Substitutions in a minibinder against a DUF6088 family protein

The starting design was an 82-residue helical minibinder that sat with its second and fourth helices against a DUF6088 family protein from Pseudomonadota. All structures and binding outcomes here were predicted computationally, and none was measured.

Target sequence: MKNISESCFYFIAGHGKGWAFSPSDLAGRFSRQQADNLLSDLTWQGKIRRVARGMYDYPRYSELLQMTLAPDIAEVAAAYARKFGWRIEVSGESALNLLGVSTQV

Starting binder: EPTKEEIKNETPEERKARIRRENQREYKIFLQVGEYLHKKGKISDSELKAIKDGRSFFARPEAYNSPERKLLLKILGKGFQQ

Predicted complex (target, then binder):
């Protein structure tokens, strides 16, 4: 790898087309500031797509339709779950659940 | 998509318009995730309705950090509990 942007893109592409992710998924390989900058650059280059504030995907292309497909919602849901830590909640909702969602903000 | 320089130089009205677009983009995705979770039986009809009822609020610039956004995220997070 000759540059950090290519390294970042290869990491993303290795998860496969349709993968959705946030800057938090780049932790351990890149600092948060690096991740934010790299994802902005890759988006500007058209290599990934910004789906919403802080959420990206590696979009699928349909040869049949000759178009880039909409985000894979199951992948997006999983990315939000990783970003917000949703899989550790117990039943019987509490005020901490509401506040726990905001800890990612 | 506006550039960093365009955002730096935006008028107050341009800023409000940009924030509204970002809120709407996020809401559309949250609604799709909510519909997906509902189809999987992970959230109730009333919880999906609560997400849908929030649509007009997310057009507002002040929607960020609002109680309505927090409730929507709480509903979505419930869909991943065991």
């Amino acid at each position: 790898m000759k540059n950090i942007s290519e390294s970042c893109f290869y990491f993303i592409a290795g998860h496969g087309k349709g993968w959705a992710f946030s800057p938090s998924d780049l932790a351990g390989r890149f600092s948060r500031q690096q991740a934010d900058n790299l994802l902005s650059d890759l988006t500007w280059q058209g290599k990934i797509r910004r789906v919403a504030r802080g959420m990206y995907d590696y979009p699928r292309y349909s040869e049949l339709l000759q178009m880039t497909l909409a985000p894979d919602i199951a992948e997006v849901a999983a990315a939000y779950a990783r970003k917000f830590g949703w899989r550790i909640e117990v039943s019987g909702e509490s005020a901490l659940n509401l506040l726990g969602v905001s800890t990612q903000v | 998509e506006p550039t960093k320089e365009e955002i730096k130089n935006e008028t107050p009205e341009e800023r409000k318009a940009r924030i509204r677009r970002e809120n709407q983009r996020e809401y559309k995705i949250f609604l799709q995730v909510g519909e997906y979770l509902h189809k999987k039986g992970k959230i109730s009809d009333s919880e999906l309705k609560a997400i849908k009822d929030g649509r007009s609020f997310f057009a507002r610039p002040e929607a960020y950090n609002s109680p309505e956004r927090k409730l929507l995220l709480k509903i979505l997070g419930k869909g991943f509990q065991q």

Helix 2 presented polar side chains to the target's Arg50 and Arg53, then ran along its Ile73, Ala77 and Tyr80. Helix 4 covered the target's Ala81, Phe84 and Trp86. Each step changed three positions in the reference, the best design so far, so no substitution was tested alone. Below, residues belong to the binder unless marked as the target's.

Step 1 combined I29S, R69K and L71M. Ile29 had rested on target Tyr80, Arg69 lay near target Arg53, and Leu71 had no stable partner. Predicted affinity fell sharply. No reliable pose emerged, perhaps because serine was too small and polar to cover the tyrosine ring.

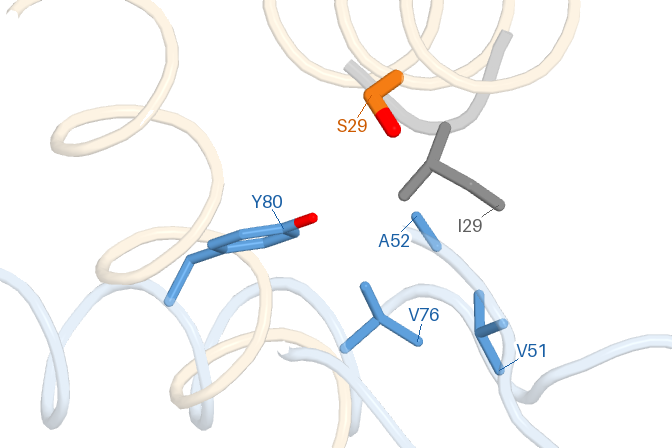
I29S on the earlier pose near target Val51 and Tyr80, with the old side chain gray, the new one orange and target residues blue. Each close-up shows one of several predicted models, with close polar atoms joined by dashes; a bond that most other predictions lack is treated as absent in the text.

Step 2 tried E26L, Q32R and Y36F. Glu26 had formed a salt bridge with target Arg53, Gln32 touched target Ile73, and Tyr36 covered target Ile73, Ala74 and Ala77. The set was predicted to be strongly deleterious. The binder could not be placed with confidence, and removing the arginine's acidic partner was one plausible cause.

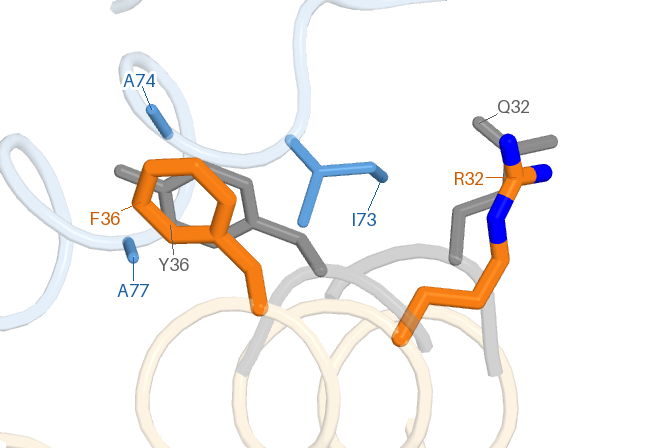
Y36F and Q32R beside target Ile73, Ala74 and Ala77.

Step 3 introduced E1N, Y36W and G54Q. Glu1 had grazed target Arg50, Tyr36 sat on the same Ile73 patch, and Gly54 made no steady contact. The modelled interface improved, and this became the reference. Trp36 kept the tyrosine's partners, while Asn1 only brushed the target and Gln54 stayed clear. The larger indole may have covered the nonpolar patch more fully.

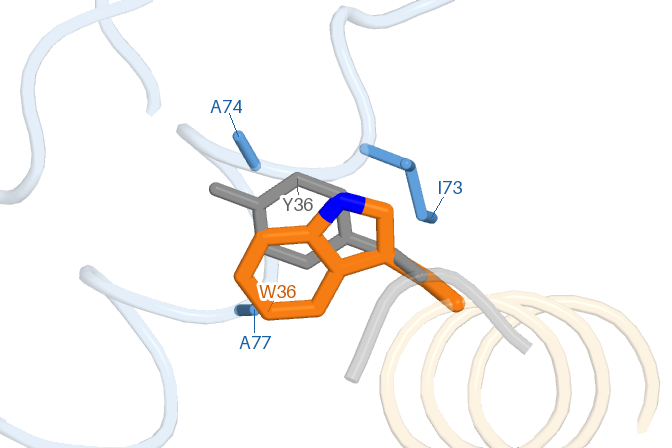
Y36W against target Ile73, Ala74 and Ala77.

In step 4 came L73E, F80W and Q82R. Leu73 had leaned on target Phe84 and Trp86, Phe80 on target Ala77, Ala81 and Trp86, and Gln82 skimmed target Glu89. This was computed to be highly unfavorable. The pose shifted, and although Trp80 reached target Ala78, Glu73 retained only Phe84. A charge probably suited that aromatic surface poorly.

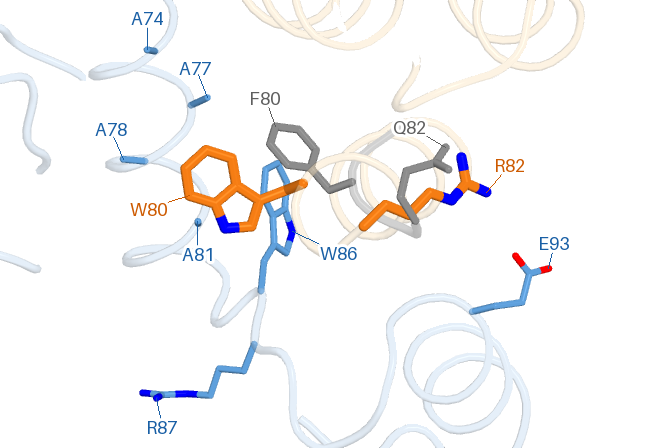
F80W and Q82R near target Ala81, Trp86 and Arg87.

Step 5 made N23Y, R25K and R69F. Asn23 had hydrogen-bonded to target Arg53, with Arg69 nearby, while Arg25 touched target Ala52 and bonded to the backbone of target Arg50 and Val51. The modelled interface deteriorated badly. Those hydrogen bonds vanished along with Glu26's salt bridge, which likely outweighed any relief from removing Arg69's like charge.

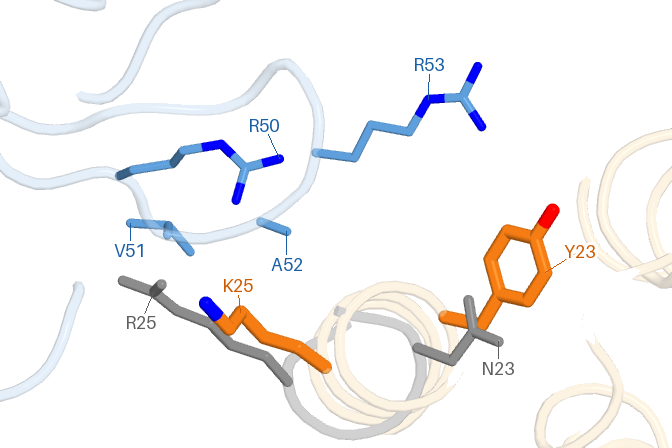
R25K and N23Y along target Arg50 to Arg53.

Step 6 brought E22Y, Q32I and R69E. Glu22 had paired with target Arg50, Gln32 met target Ile73, and Arg69 neighbored target Arg53. Predicted affinity dropped steeply. In a shifted pose, Tyr22 lay on target Arg50 and Ala52, Ile32 moved to target Leu99 and Val101, and Glu69 found no partner. Packing apparently could not replace the salt bridge.

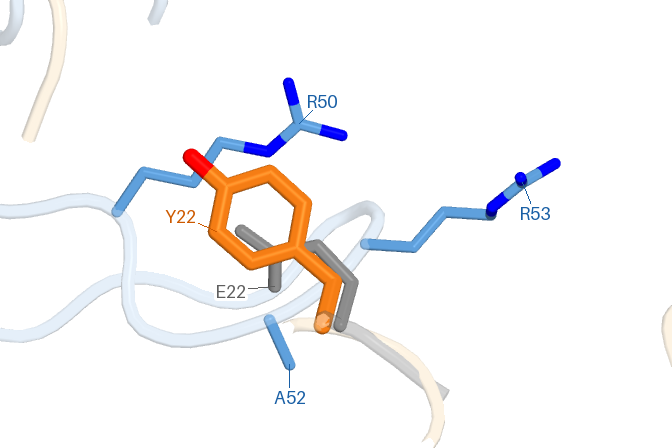
E22Y near target Arg50, Ala52 and Arg53, with the old binder laid onto the new pose.

Step 7 joined T3W, E22Y and R25V. Thr3 had touched target Trp44, while Glu22 and Arg25 engaged the target's Arg50 strand. The result was computed to be very unfavorable. Tyr22 and Val25 still touched that strand, but Trp3 left Trp44 and the binder moved. Asn23 and Glu26 both lost target Arg53, a likely source of the damage.

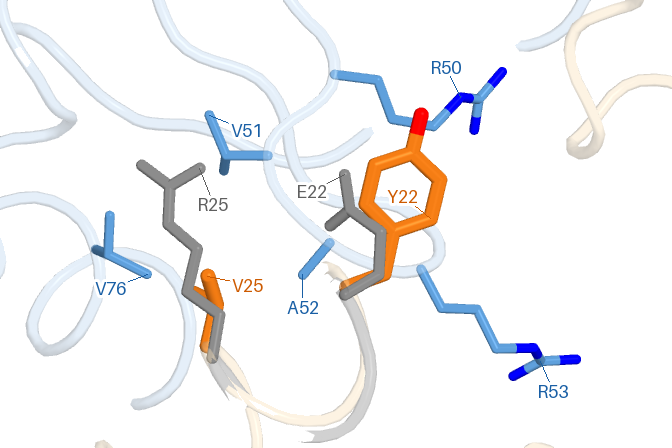
R25V and E22Y near target Arg50 to Arg53, with the old binder laid onto the new pose.

Step 8 used W36F, L76I and F80M. Trp36 had covered the target's Ile73 patch, Leu76 touched target Trp86, and Phe80 spanned target Ala77, Ala81 and Trp86. These were predicted to be severely deleterious. Ile76 kept its partner, but Phe36 left the patch for target Leu98 and Met80 lost Ala81, suggesting poorer nonpolar coverage.

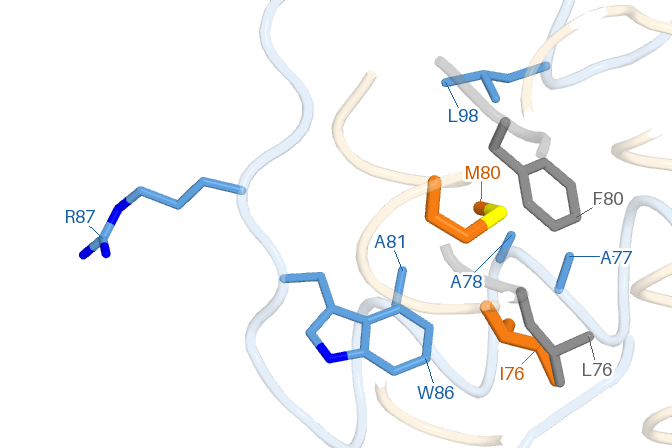
F80M and L76I near target Ala77, Ala81 and Trp86.

Step 9 tested N23Y, F30H and F80L. Asn23 had bonded to target Arg53, Phe30 lay against target Tyr80, and Phe80 reached target Ala77, Ala81 and Trp86. The modelled interface deteriorated greatly. His30 gained a hydrogen bond to target Tyr80, but the pose shifted, Tyr23 lost contact and Leu80 left Trp86. One new bond evidently did not cover those losses.

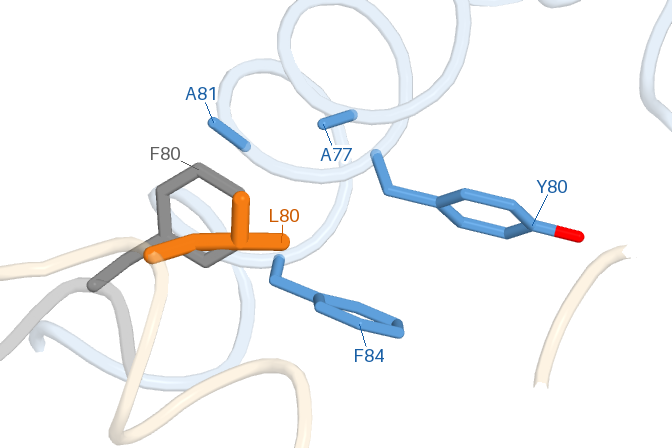
F80L near target Ala77, Tyr80, Ala81 and Phe84, with the old binder laid onto the new pose.

Step 10 comprised N1Q, G77I and F80M. Asn1 had brushed target Thr43 and Arg50, and Gly77 grazed target Trp86, on which Phe80 packed. Predicted affinity fell. Gln1 settled on target Arg50 and Ile77 on target Phe84, but positions 73, 76 and 80 all lost Trp86. The branched isoleucine may have held the helix away.

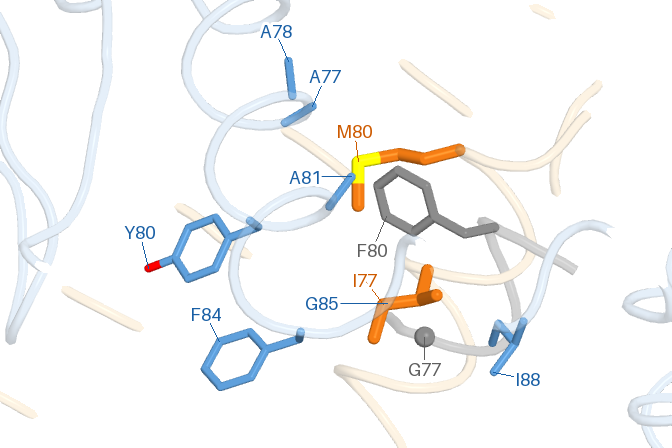
F80M and G77I near target Ala77, Ala81 and Phe84.

Step 11 applied R25L, V33T and F80W. Arg25 had bonded to the target's strand, Val33 touched target Ile73 and Ala77, and Phe80 lay over target Ala77, Ala81 and Trp86. The combination was computed to be strongly unfavorable. The binder shifted, Leu25 reached target Val51, Pro71 and Val76, and Thr33 and Trp80 packed only on Trp86. Losing the alanines and the bonds to target Arg53 probably mattered.

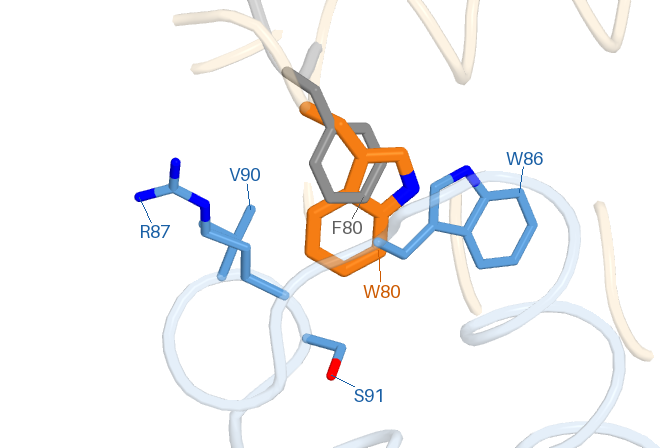
F80W near target Trp86 and Arg87, with the old binder laid onto the new pose.

For step 12 the substitutions were R25Y, E26K and R69K. Arg25 had met the target's strand, Glu26 paired with target Arg53, and Arg69 lay close by. A heavily deleterious effect was predicted. There was no dependable pose, consistent with Lys26 turning attraction to the arginine into repulsion.

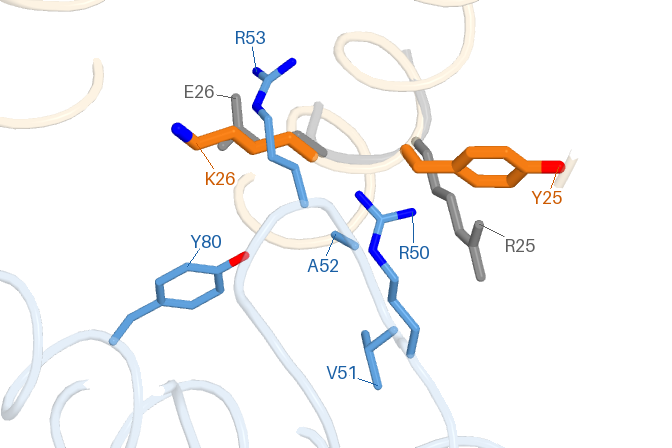
R25Y and E26K on the earlier pose near target Arg50, Arg53 and Tyr80.

Step 13 grouped E22M, E26Q and Q32H. The glutamates had paired with target Arg50 and Arg53, and Gln32 touched target Ile73. Predicted affinity plunged. The binding position was left uncertain, possibly because this basic stretch needed negative charge, which glutamine lacks despite its similar shape.

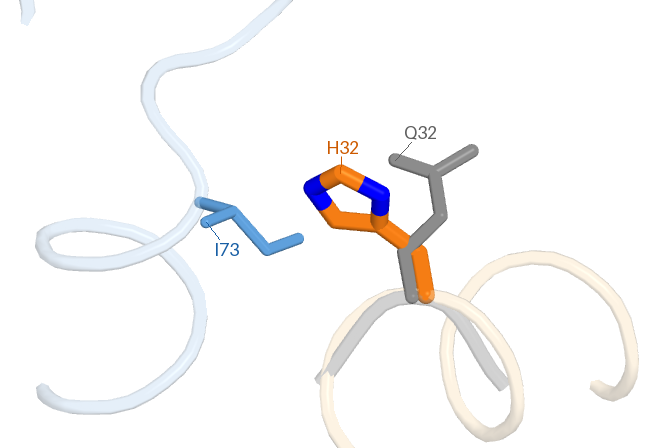
Q32H on the earlier pose beside target Ile73.

Step 14 carried E22D, Y64P and F80I. Glu22 had bridged to target Arg50, Tyr64 touched target Arg53, and Phe80 covered target Ala77, Ala81 and Trp86. The change was predicted to be neutral, and the reference stayed. Asp22 kept the salt bridge, Pro64 kept Arg53, and Ile80 held Ala77 and Trp86. New Gln81 packing on target Trp86 and Arg87 may have offset small losses.

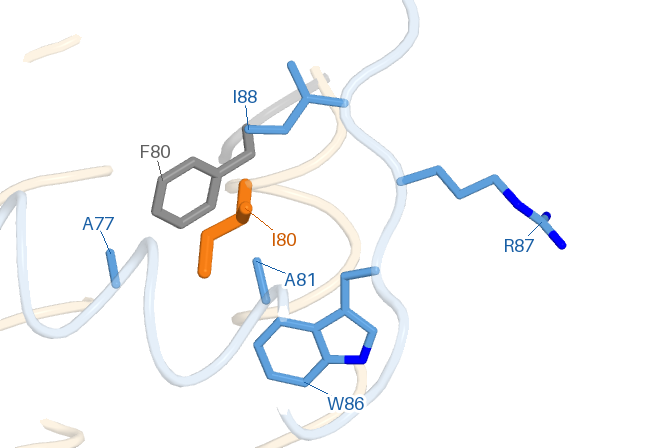
F80I near target Ala77, Ala81 and Trp86.

Step 15 involved N1S, G77E and Q82M, at positions that had only skimmed the target's Thr43 and Arg50, Trp86, and Glu89, respectively. Predicted affinity was about unchanged, so none was kept. Ser1 lost contact, Glu77 lay on Trp86, Met82 remained marginal, and Glu22 gained a salt bridge to target Arg53. These peripheral positions seemed fairly tolerant.

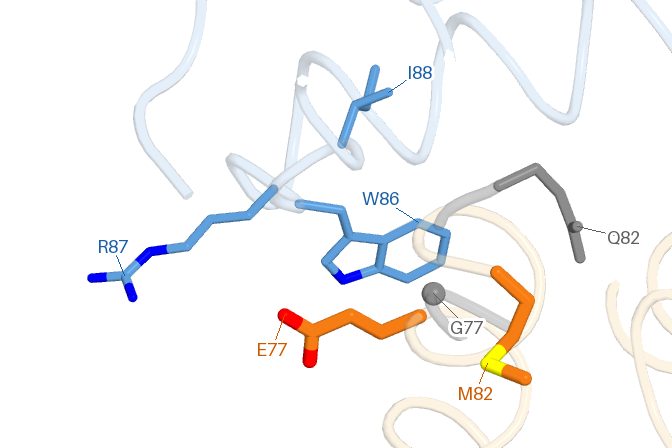
Q82M and G77E near target Trp86, Arg87 and Ile88.

Step 16 consisted of K4R, E22I and I29T. Lys4 had grazed target Ser40, Glu22 paired with target Arg50, and Ile29 sat on target Val51 and Tyr80. The modelled interface deteriorated markedly. Arg4 and Ile22 had no steady partners, and Thr29 moved to target Ala74 as the pose shifted. Helix 2 had probably lost both a charged and a greasy anchor.

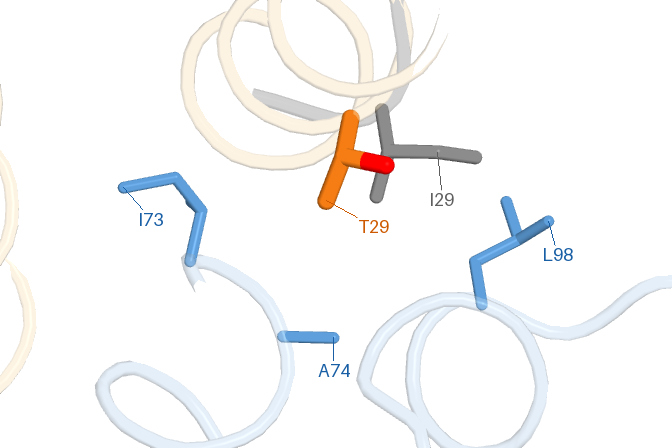
I29T near target Ile73, Ala74 and Leu98, with the old binder laid onto the new pose.

Step 17 combined R25E, I29L and L71Q. Arg25 had bonded to the target's backbone beside the like-charged target Arg50, Ile29 touched target Val51 and Tyr80, and Leu71 had no stable partner. This was predicted to be beneficial and became the reference. Glu25 gave up the backbone bonds but kept target Ala52, Leu29 added target Ala52 and Met55, and Gln71 stayed clear. Glu22 now paired with target Arg53. Less repulsion and fuller packing probably both helped.

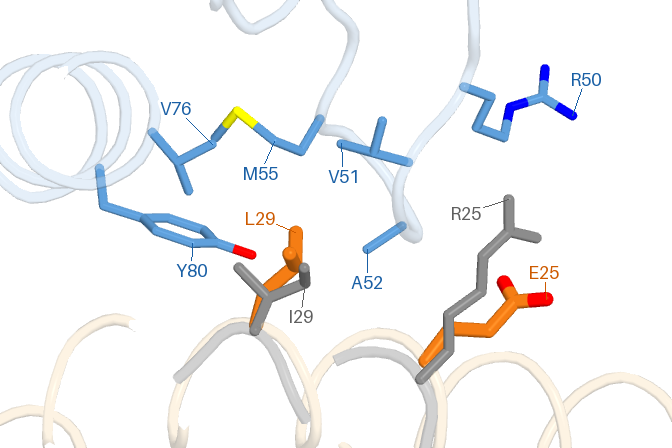
I29L and R25E near target Arg50, Val51, Ala52, Met55 and Tyr80.

That design was the best overall, carrying E1N, R25E, I29L, Y36W, G54Q and L71Q. It had a confidently modelled interface and far higher predicted affinity than the start.

Final binder: NPTKEEIKNETPEERKARIRRENQEEYKLFLQVGEWLHKKGKISDSELKAIKDQRSFFARPEAYNSPERKQLLKILGKGFQQ

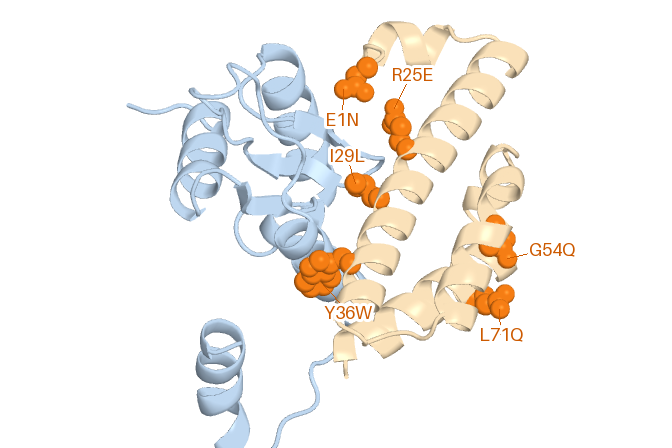
The final complex, with the target pale blue, the binder pale orange and side chains that differ from the start as orange spheres.

For this target, the predictions favor acids at binder positions 22 and 26 and asparagine at 23, facing the target's Arg50 and Arg53, with glutamate at 25 beside them. They favor a continuous nonpolar face beyond that: Leu29 and Phe30 on target Tyr80, then Val33 and Trp36 on target Ile73 and Ala77, flanked by Gln32. On helix 4, they favor Leu73 on target Phe84, Leu76 on target Trp86, and phenylalanine, or possibly isoleucine, at 80.

They argue against removing the acid at 22 or 26, tyrosine at 23, small polar residues at 29 or 33, phenylalanine at 36, a charge at 73, and tryptophan, methionine or leucine at 80. Because substitutions always came in groups, the patterns that recurred deserve the most weight.